Biochemist: The target is a GNAT family protein from Paenisporosarcina.

Target sequence: MSEDSSRVDLIICLQENDQPIGDIAMLDIDHKNRNSAVRVSIFNREFWGKGYGTEAMSLLLEFGFEILNLHRIGLNVYSYNTRGKKSYEKLGFKQEGIVRDEIFYNGQYYDSILMGVLKDEFNQN

Starting minibinder: MLTEEEKKNRKIKLKPVYRNRKLSKEEKERKKKLLKLLYDFLEKSGAFDEDVYIAAFLEFEEN

This is the structural model for those sequences.
């Protein structure tokens, strides 16, 4: 399975001035098992906390569940990223596991938290 | 499906980009179908910039 044929990558831009502020991707799209992963990043702190990443994620979840008919979408989030984890929980993601001490950052080790959301869980939110 | 008012309140646009141009003929056809679904969805959701997407789509087909 080719990486490029099983993923989409997008730049997040502001509607008002077309300024790029981040990126988002849907990866490992598996039409047989009806799942994928997603990833989002907002480049600069000035754009955090304003709903931009959440809006982008909501669009890709809707695309994956309603257009591609996926059953599940997953992601990981590092434990130091508490803002991201809270945002994913509000979108319906549930914690499914922890990979202990997966990343070394700012002088200490942090976990990678595995999260997923099912189609019927997204539709209920 | 978003209402026309919800489309007006969209804060962002999503602009697809190409990552890899070395695809087999079969892989290119699968990617094209995926991108078509994505473009149609983004247009209906108010997150579409047709000029940018058309240029990127045409570049993909030329390779």
């Amino acid at each position: 399975m080719s990486e490029d044929s099983s993923r989409v990558d997008l730049i997040i831009c502001l509607q008002e001035n077309d300024q790029p502020i981040g990126d988002i991707a849907m990866l490992d799209i598996d039409h047989k098992n009806r799942n994928s992963a997603v990833r989002v990043s907002i480049f600069n702190r000035e754009f955090w906390g304003k709903g931009y990443g959440t809006e982008a994620m909501s669009l890709l979840l809707e695309f994956g569940f309603e257009i591609l008919n996926l059953h599940r979408i997953g992601l990981n989030v590092y434990s130091y990223n508490t803002r991201g984890k809270k945002s994913y929980e509000k979108l319906g993601f549930k914690q499914e596991g922890i990979v202990r001490d997966e990343i070394f950052y700012n002088g200490q080790y942090y976990d990678s938290i595995l999260m997923g959301v099912l189609k019927d869980e997204f539709n209920q939110n | 499906m978003l209402t026309e008012e919800e489309k007006k309140n969209r804060k962002i646009k999503l602009k697809p980009v190409y990552r890899n141009r070395k695809l087999s003929k079969e892989e290119k056809e699968r990617k094209k179908k995926l991108l078509k679904l994505l473009y149609d969805f983004l247009e209906k959701s108010g997150a579409f910039d047709e000029d940018v997407y058309i240029a990127a789509f045409l570049e993909f087909e030329e390779n």

Structural biologist: All structures here, and all verdicts on whether binding rises, falls or holds, are computed rather than measured.

Biochemist: The first step is K13R, L14D and L37M. On the binder's strand, Lys13 pairs with target Cys13 and forms a salt bridge with Asp18, while Leu14 touches target Leu10, Ile12 and Leu59. Helical Leu37 meets target Phe63 and Ile67. What happens to binding?

Structural biologist: It probably deteriorates sharply, and no reliable complex is predicted. I suspect Asp14, which would bury a charge among hydrophobic side chains.

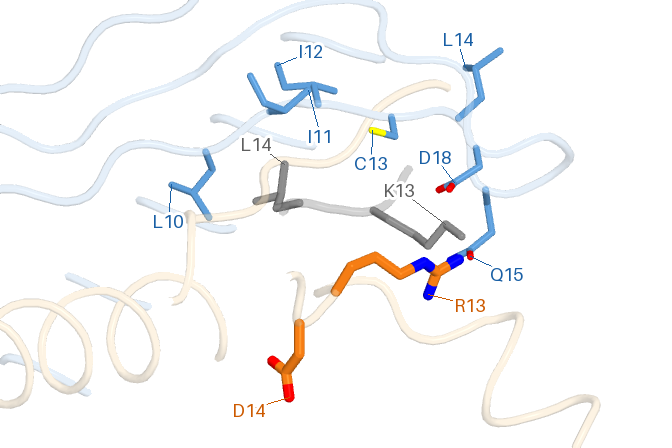
K13R and L14D overlaid on the earlier pose near target Leu10, Ile12, Cys13 and Asp18, with old side chains gray, new ones orange and target residues blue. These views use one predicted model apiece and draw its polar contacts as dashes; a bond that most other predictions lack is treated as absent in the text.

Biochemist: Is the starting binder improved by K13R, L37A, S45M and F48M? Besides Lys13 and Leu37, that replaces Ser45, which grazes target Leu59, and Phe48, a loop residue with no stable contact.

Structural biologist: It appears so, and this becomes the current lead. Arg13 keeps the backbone pairing without the salt bridge, Ala37 retains target Phe63, and Met48 brushes Leu10. Met45 and Ala47 now rest on target Leu59, and Leu42 on Leu10. That extra hydrophobic cover may outweigh the contacts the strand loses.

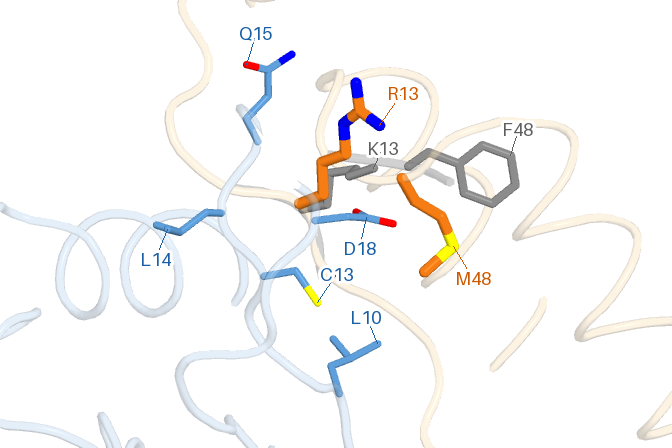
K13R and F48M near target Leu10, Cys13, Gln15 and Asp18.

Biochemist: Suppose K8A, R21Q and K32V are present. Loop residue Arg21 lies against target Asp4, and neither lysine engages the target. Is the binder poorer?

Structural biologist: No, it is predicted to be about as good, so the current lead stays. Gln21 only skims target Asp4, and binder Arg19 loses its salt bridge to Asp9, suggesting that neither contact is crucial.

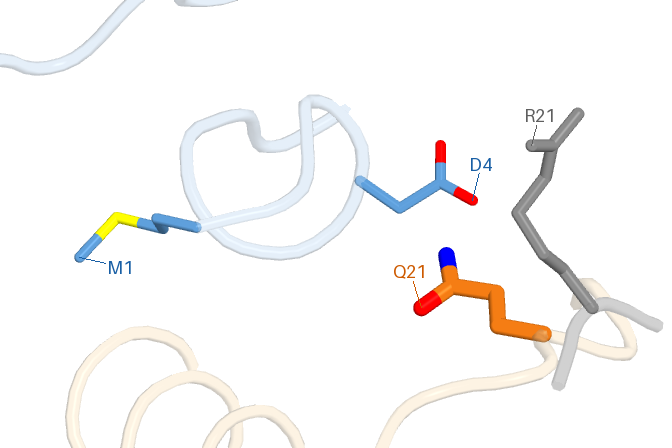
R21Q beside target Met1 and Asp4.

Biochemist: Could R10M, R13Y, R19K and L38K boost affinity? Binder Arg10 and Arg19 form salt bridges with target Glu55 and Asp9, respectively. Arg13 lies along target Cys13 and Gln15, and helical Leu38 sits on Val8, Leu10 and Phe63.

Structural biologist: No, they likely reduce it greatly, leaving no dependable pose. Lys38 would push a charge into a hydrophobic patch, and Met10 cannot form a salt bridge. Either could contribute.

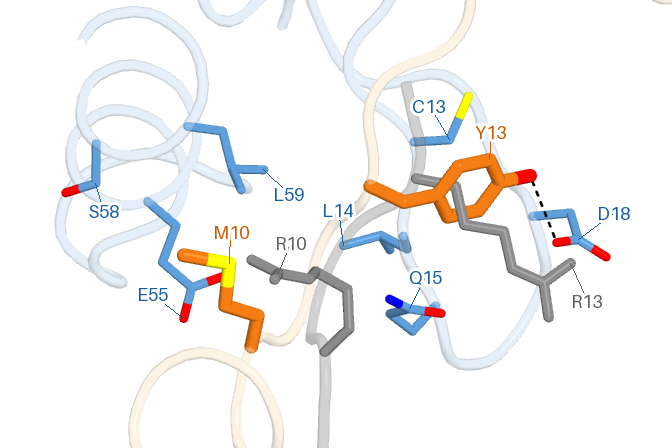
R13Y and R10M near target Cys13, Gln15, Glu55 and Leu59.

Biochemist: I'm worried L14R, P16R, E27Q and L34M might wreck binding. Binder Leu14 touches target Leu10 and Ile12, Pro16 grazes Asp9 and Leu10, and Glu27 meets Ser5. Helical Leu34 nestles among target Val8, Ile29, Phe63 and Leu68. Should I be?

Structural biologist: Yes, binding is predicted to worsen severely, without a trustworthy pose. Position 14 again receives a charge in oily surroundings, a plausible cause, though the other mutations may share the blame.

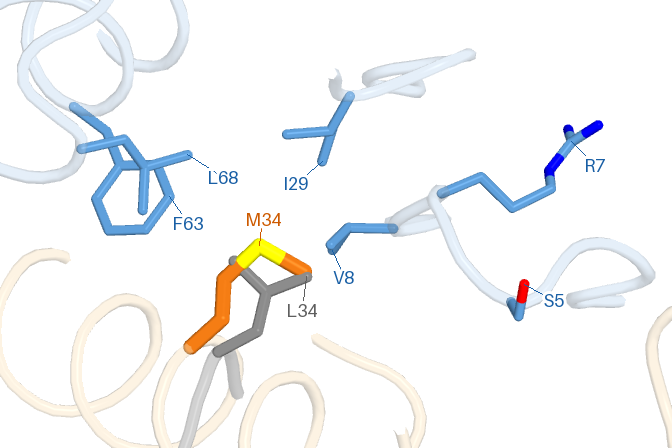
L34M among target Val8, Ile29, Phe63 and Leu68.

Biochemist: What happens with R21N, L35S, L38Y and F41W? Binder Arg21 touches target Asp4, Leu35 brushes Val8, and Leu38 covers Val8, Leu10 and Phe63. Along the same helix, Phe41 lies on target Leu59, Glu62, Phe63 and Ile67.

Structural biologist: Binding probably deteriorates badly, and the binder cannot be placed with confidence. Enlarging both 38 and 41 may crowd the helix off the target.

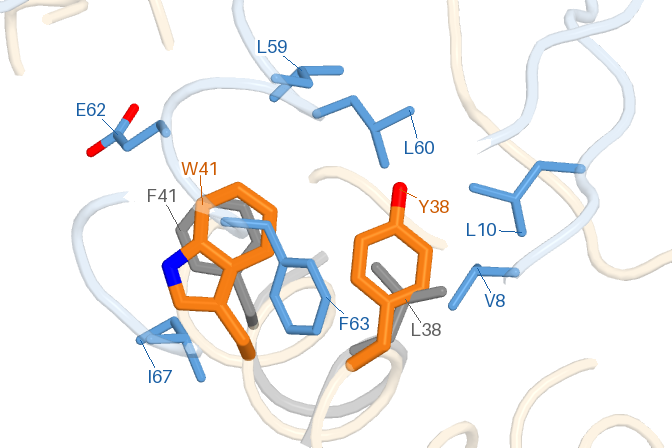
F41W and L38Y near target Val8, Leu10, Leu59, Phe63 and Ile67.

Biochemist: Is the binder improved by R10V, L14I and K31Q? Arg10 pairs with target Glu55, and Leu14 touches Leu10 and Ile12. Helical Lys31 forms a salt bridge with target Asp4 and hydrogen bonds to the backbone of Asp4 and Arg7.

Structural biologist: It appears not; predicted binding worsens. Ile14 keeps the same partners, but Val10 hardly reaches target Glu55, and Gln31 holds only the bond to Arg7. Losing the positive charges that face this acidic surface is a likely cost.

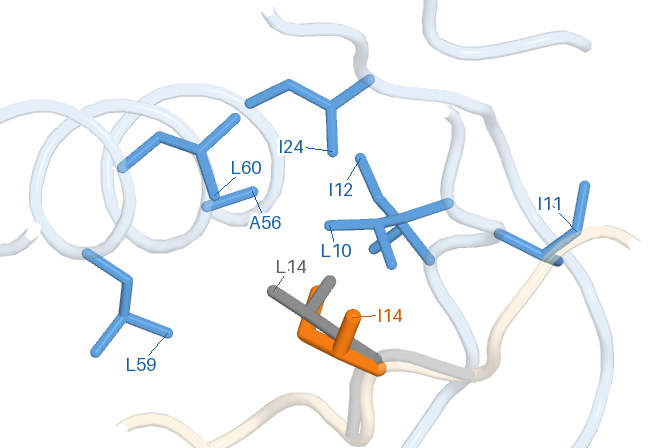
L14I near target Leu10, Ile12, Ala56 and Leu59.

Biochemist: Suppose the binder's second helix carries E27L, R30Q and L35F. Glu27 rests on target Ser5, Arg30 just reaches it, and Leu35 skims Val8. Is the binder poorer?

Structural biologist: Yes, by prediction. Positions 27 and 30 keep their contacts, and Phe35 sits more firmly on target Val8. Elsewhere, binder Leu42 leaves Leu10 and Arg19 loses its salt bridge, while the strand gains contacts. These exchanges don't clearly explain the decline.

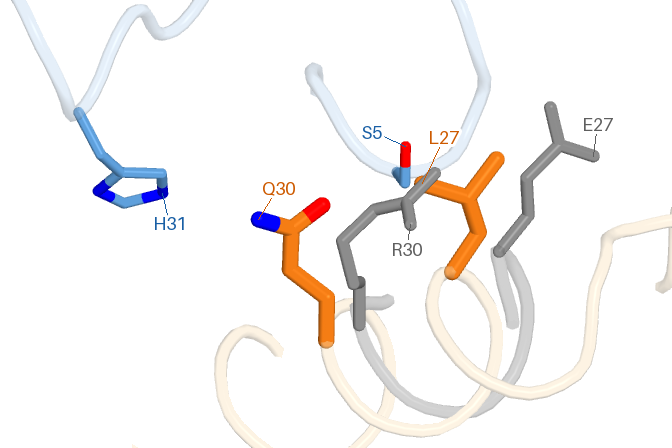
E27L and R30Q near target Ser5 and His31.

Biochemist: Could R10Y, R13Y, E27Y and A37K strengthen binding? In that order, the old residues meet target Glu55 and Leu59, Cys13 and Gln15, Ser5, and Phe63.

Structural biologist: No, they likely weaken it. Tyr13 hydrogen bonds to target Asp18, Tyr27 to the backbone of Asp4 and Ser5, and Lys37 reaches Ile67. Yet Tyr10 cannot form the salt bridge to Glu55, and binder Lys15 loses its own to Asp18. The added contacts may not repay those losses.

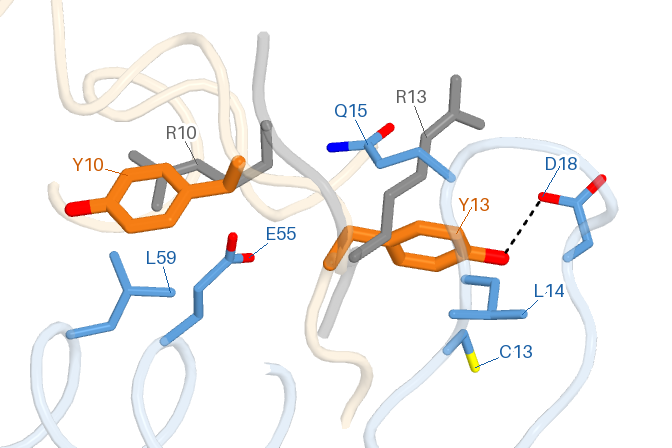
R13Y and R10Y near target Cys13, Gln15, Asp18 and Glu55.

Biochemist: Should I worry about K11P, R21Q and F57L? Just before the binder's strand, Lys11 touches target Tyr52 and hydrogen bonds through its backbone to Gln15 and Glu55. Arg21 meets target Asp4, and Phe57 has no lasting contact.

Structural biologist: No, they should enhance binding, and this becomes the current lead. Pro11 keeps the bond to target Gln15 and lies against Tyr52 and Glu55; its ring may stiffen the entry to the strand. Gln21 grazes target Asp4 and Leu57 stays clear. The gain comes despite binder Lys31 losing its salt bridge, and no mutation can take sole credit.

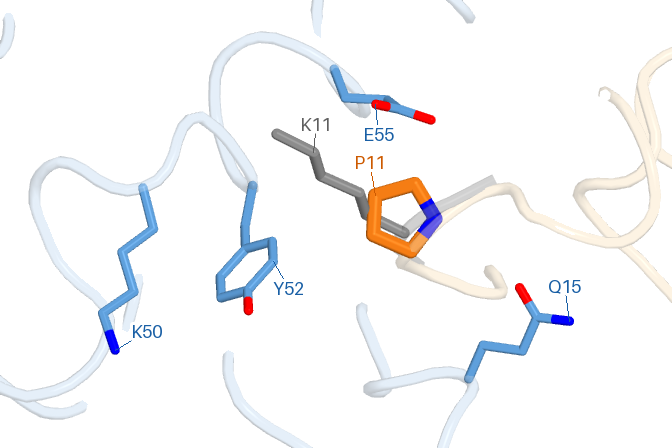
K11P beside target Gln15, Tyr52 and Glu55.

Biochemist: What happens with I12Y, R19H, L34Y and F41I? The binder's Ile12 fits among target Ile12, Tyr52, Glu55 and Ala56, and Arg19 pairs with Asp9. Leu34 and Phe41 flank target Phe63.

Structural biologist: Binding probably falls steeply. Tyr12 hydrogen bonds to target Glu55 but loses Ala56, Tyr34 bonds to His31, His19 disengages, and Ile41 keeps its partners. The tyrosines may be too bulky and polar for sites that suit aliphatic side chains.

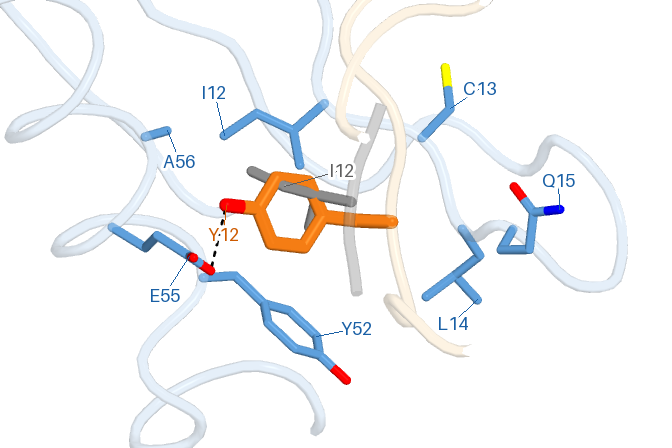
I12Y among target Ile12, Tyr52, Glu55 and Ala56.

Biochemist: Is the binder improved by K25P, A47V, D51E and Y53K? Only Ala47, in a loop, steadily touches the target, at Leu59.

Structural biologist: It appears so, making this the current lead. Val47 still rests on target Leu59 and may cover it better, while Pro25 could steady the start of the second helix. With no new partners, the contacts leave the gain unexplained.

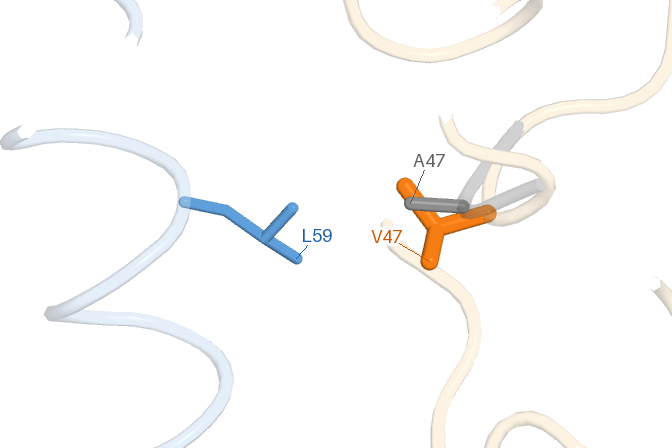
A47V against target Leu59.

Biochemist: Suppose we add K8A, N20P and I54T. Binder Lys8 brushes target Gln15, Asn20 brushes Asp4, and Ile54 makes no stable contact. Is the binder poorer?

Structural biologist: No, it should be about as good, and the current lead stands. Pro20 loses touch with the target, and binder Val17 loses its backbone bond to Asp9, so that end of the pairing seems forgiving.

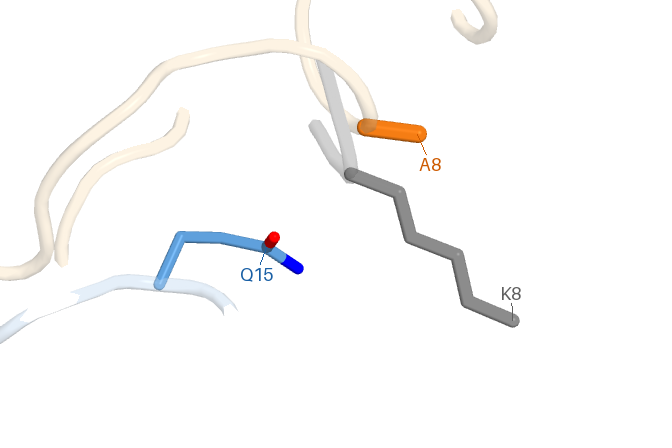
K8A near target Gln15.

Biochemist: Could P11A, R13H, K15D and Y39K raise affinity? Binder Pro11 touches target Tyr52 and Glu55, Arg13 meets Cys13 and Gln15, and Tyr39 grazes Leu10. On the strand, Lys15 pairs with target Ile11 and forms a salt bridge with Asp18.

Structural biologist: No, they likely lower it a great deal. The backbone pairing survives and His13 bonds to target Asp18, but Ala11 loses Glu55 and Lys39 makes no contact. Asp15 gives up the salt bridge and brings negative charge toward Asp18, which binder Asp49 now also approaches. Repulsion is a reasonable guess.

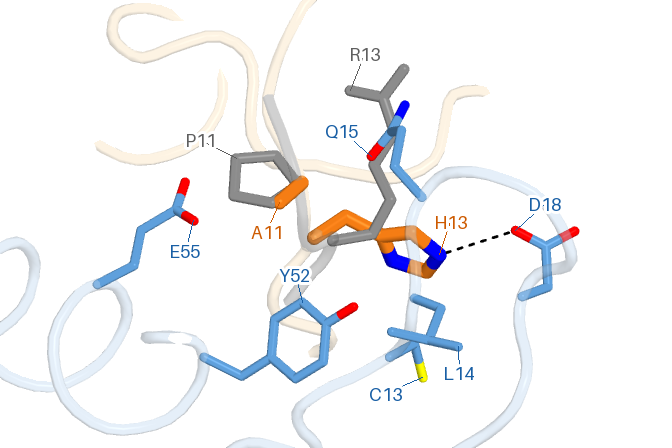
R13H and P11A near target Cys13, Gln15, Asp18 and Tyr52.

Biochemist: Might V52E, E62N and N63Q damage binding? They lie in the binder's third helix and tail, where the old residues don't engage the target.

Structural biologist: No, they seem to leave it alone, and aren't carried forward. Glu52 comes near the like charge of target Asp18, and Val17 again loses its backbone bond, with no evident net cost.

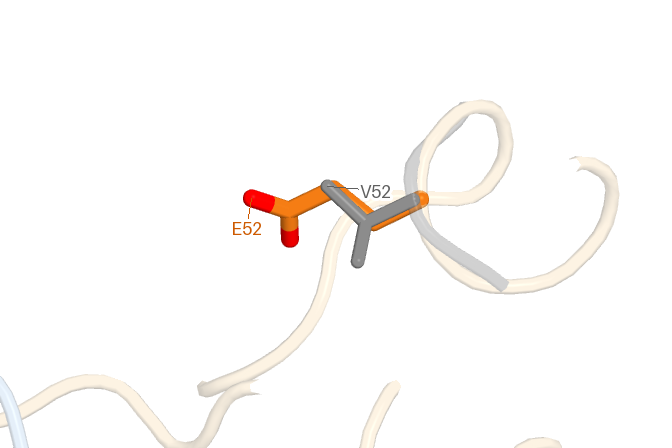
V52E, with no target residue close enough to be drawn.

Biochemist: What happens with K8T, L14M, R19Y and Q21Y? In that order, the old residues touch target Gln15 (lightly), Leu10 and Ile12, Asp9, and Asp4.

Structural biologist: Binding probably stays level, so the current lead remains. Met14 keeps target Leu10 and trades Ile12 for Ala56, Tyr19 replaces the Asp9 salt bridge with a hydrogen bond, and the others keep their partners. Methionine plausibly works where charged residues don't because it preserves hydrophobic packing.

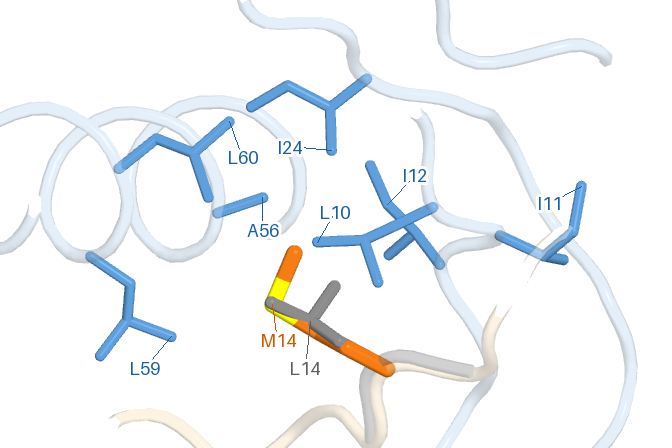
L14M near target Leu10, Ile12 and Ala56.

Biochemist: Which design comes out best overall?

Structural biologist: The one carrying K11P, K13R, R21Q, K25P, L37A, S45M, A47V, F48M, D51E, Y53K and F57L. It is predicted to bind far better than the start, with a confidently modelled interface.

Final sequence: MLTEEEKKNRPIRLKPVYRNQKLSPEEKERKKKLLKALYDFLEKMGVMDEEVKIAALLEFEEN

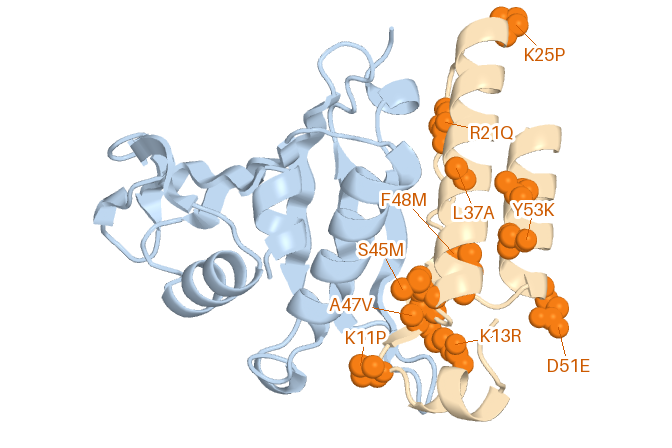
The final complex, with the target pale blue, the binder pale orange and side chains that differ from the start as orange spheres.

Biochemist: So what does this target want from a binder?

Structural biologist: The predictions favor a strand whose backbone pairs with target Ile11, Cys13 and Gln15, entered through proline at binder position 11. It should present isoleucine at 12 and leucine or methionine at 14. Alongside it, binder Leu34, Leu38 and Phe41 cover the hydrophobic surface around target Val8, Leu10 and Phe63, while Met45 and Val47 cover Leu59. At the rim, the predictions favor Arg10 facing target Glu55, Lys15 facing Asp18, and Lys31 reaching the backbone of Asp4 and Arg7. Binder positions 8 and 19 to 21 look tolerant.

Since the mutations come in groups, individual roles remain inferences. The predictions argue against charges at 14 or 38, an acid at 15, giving up Arg10, and larger aromatics at 12, 34, 38 or 41, even when they add a hydrogen bond.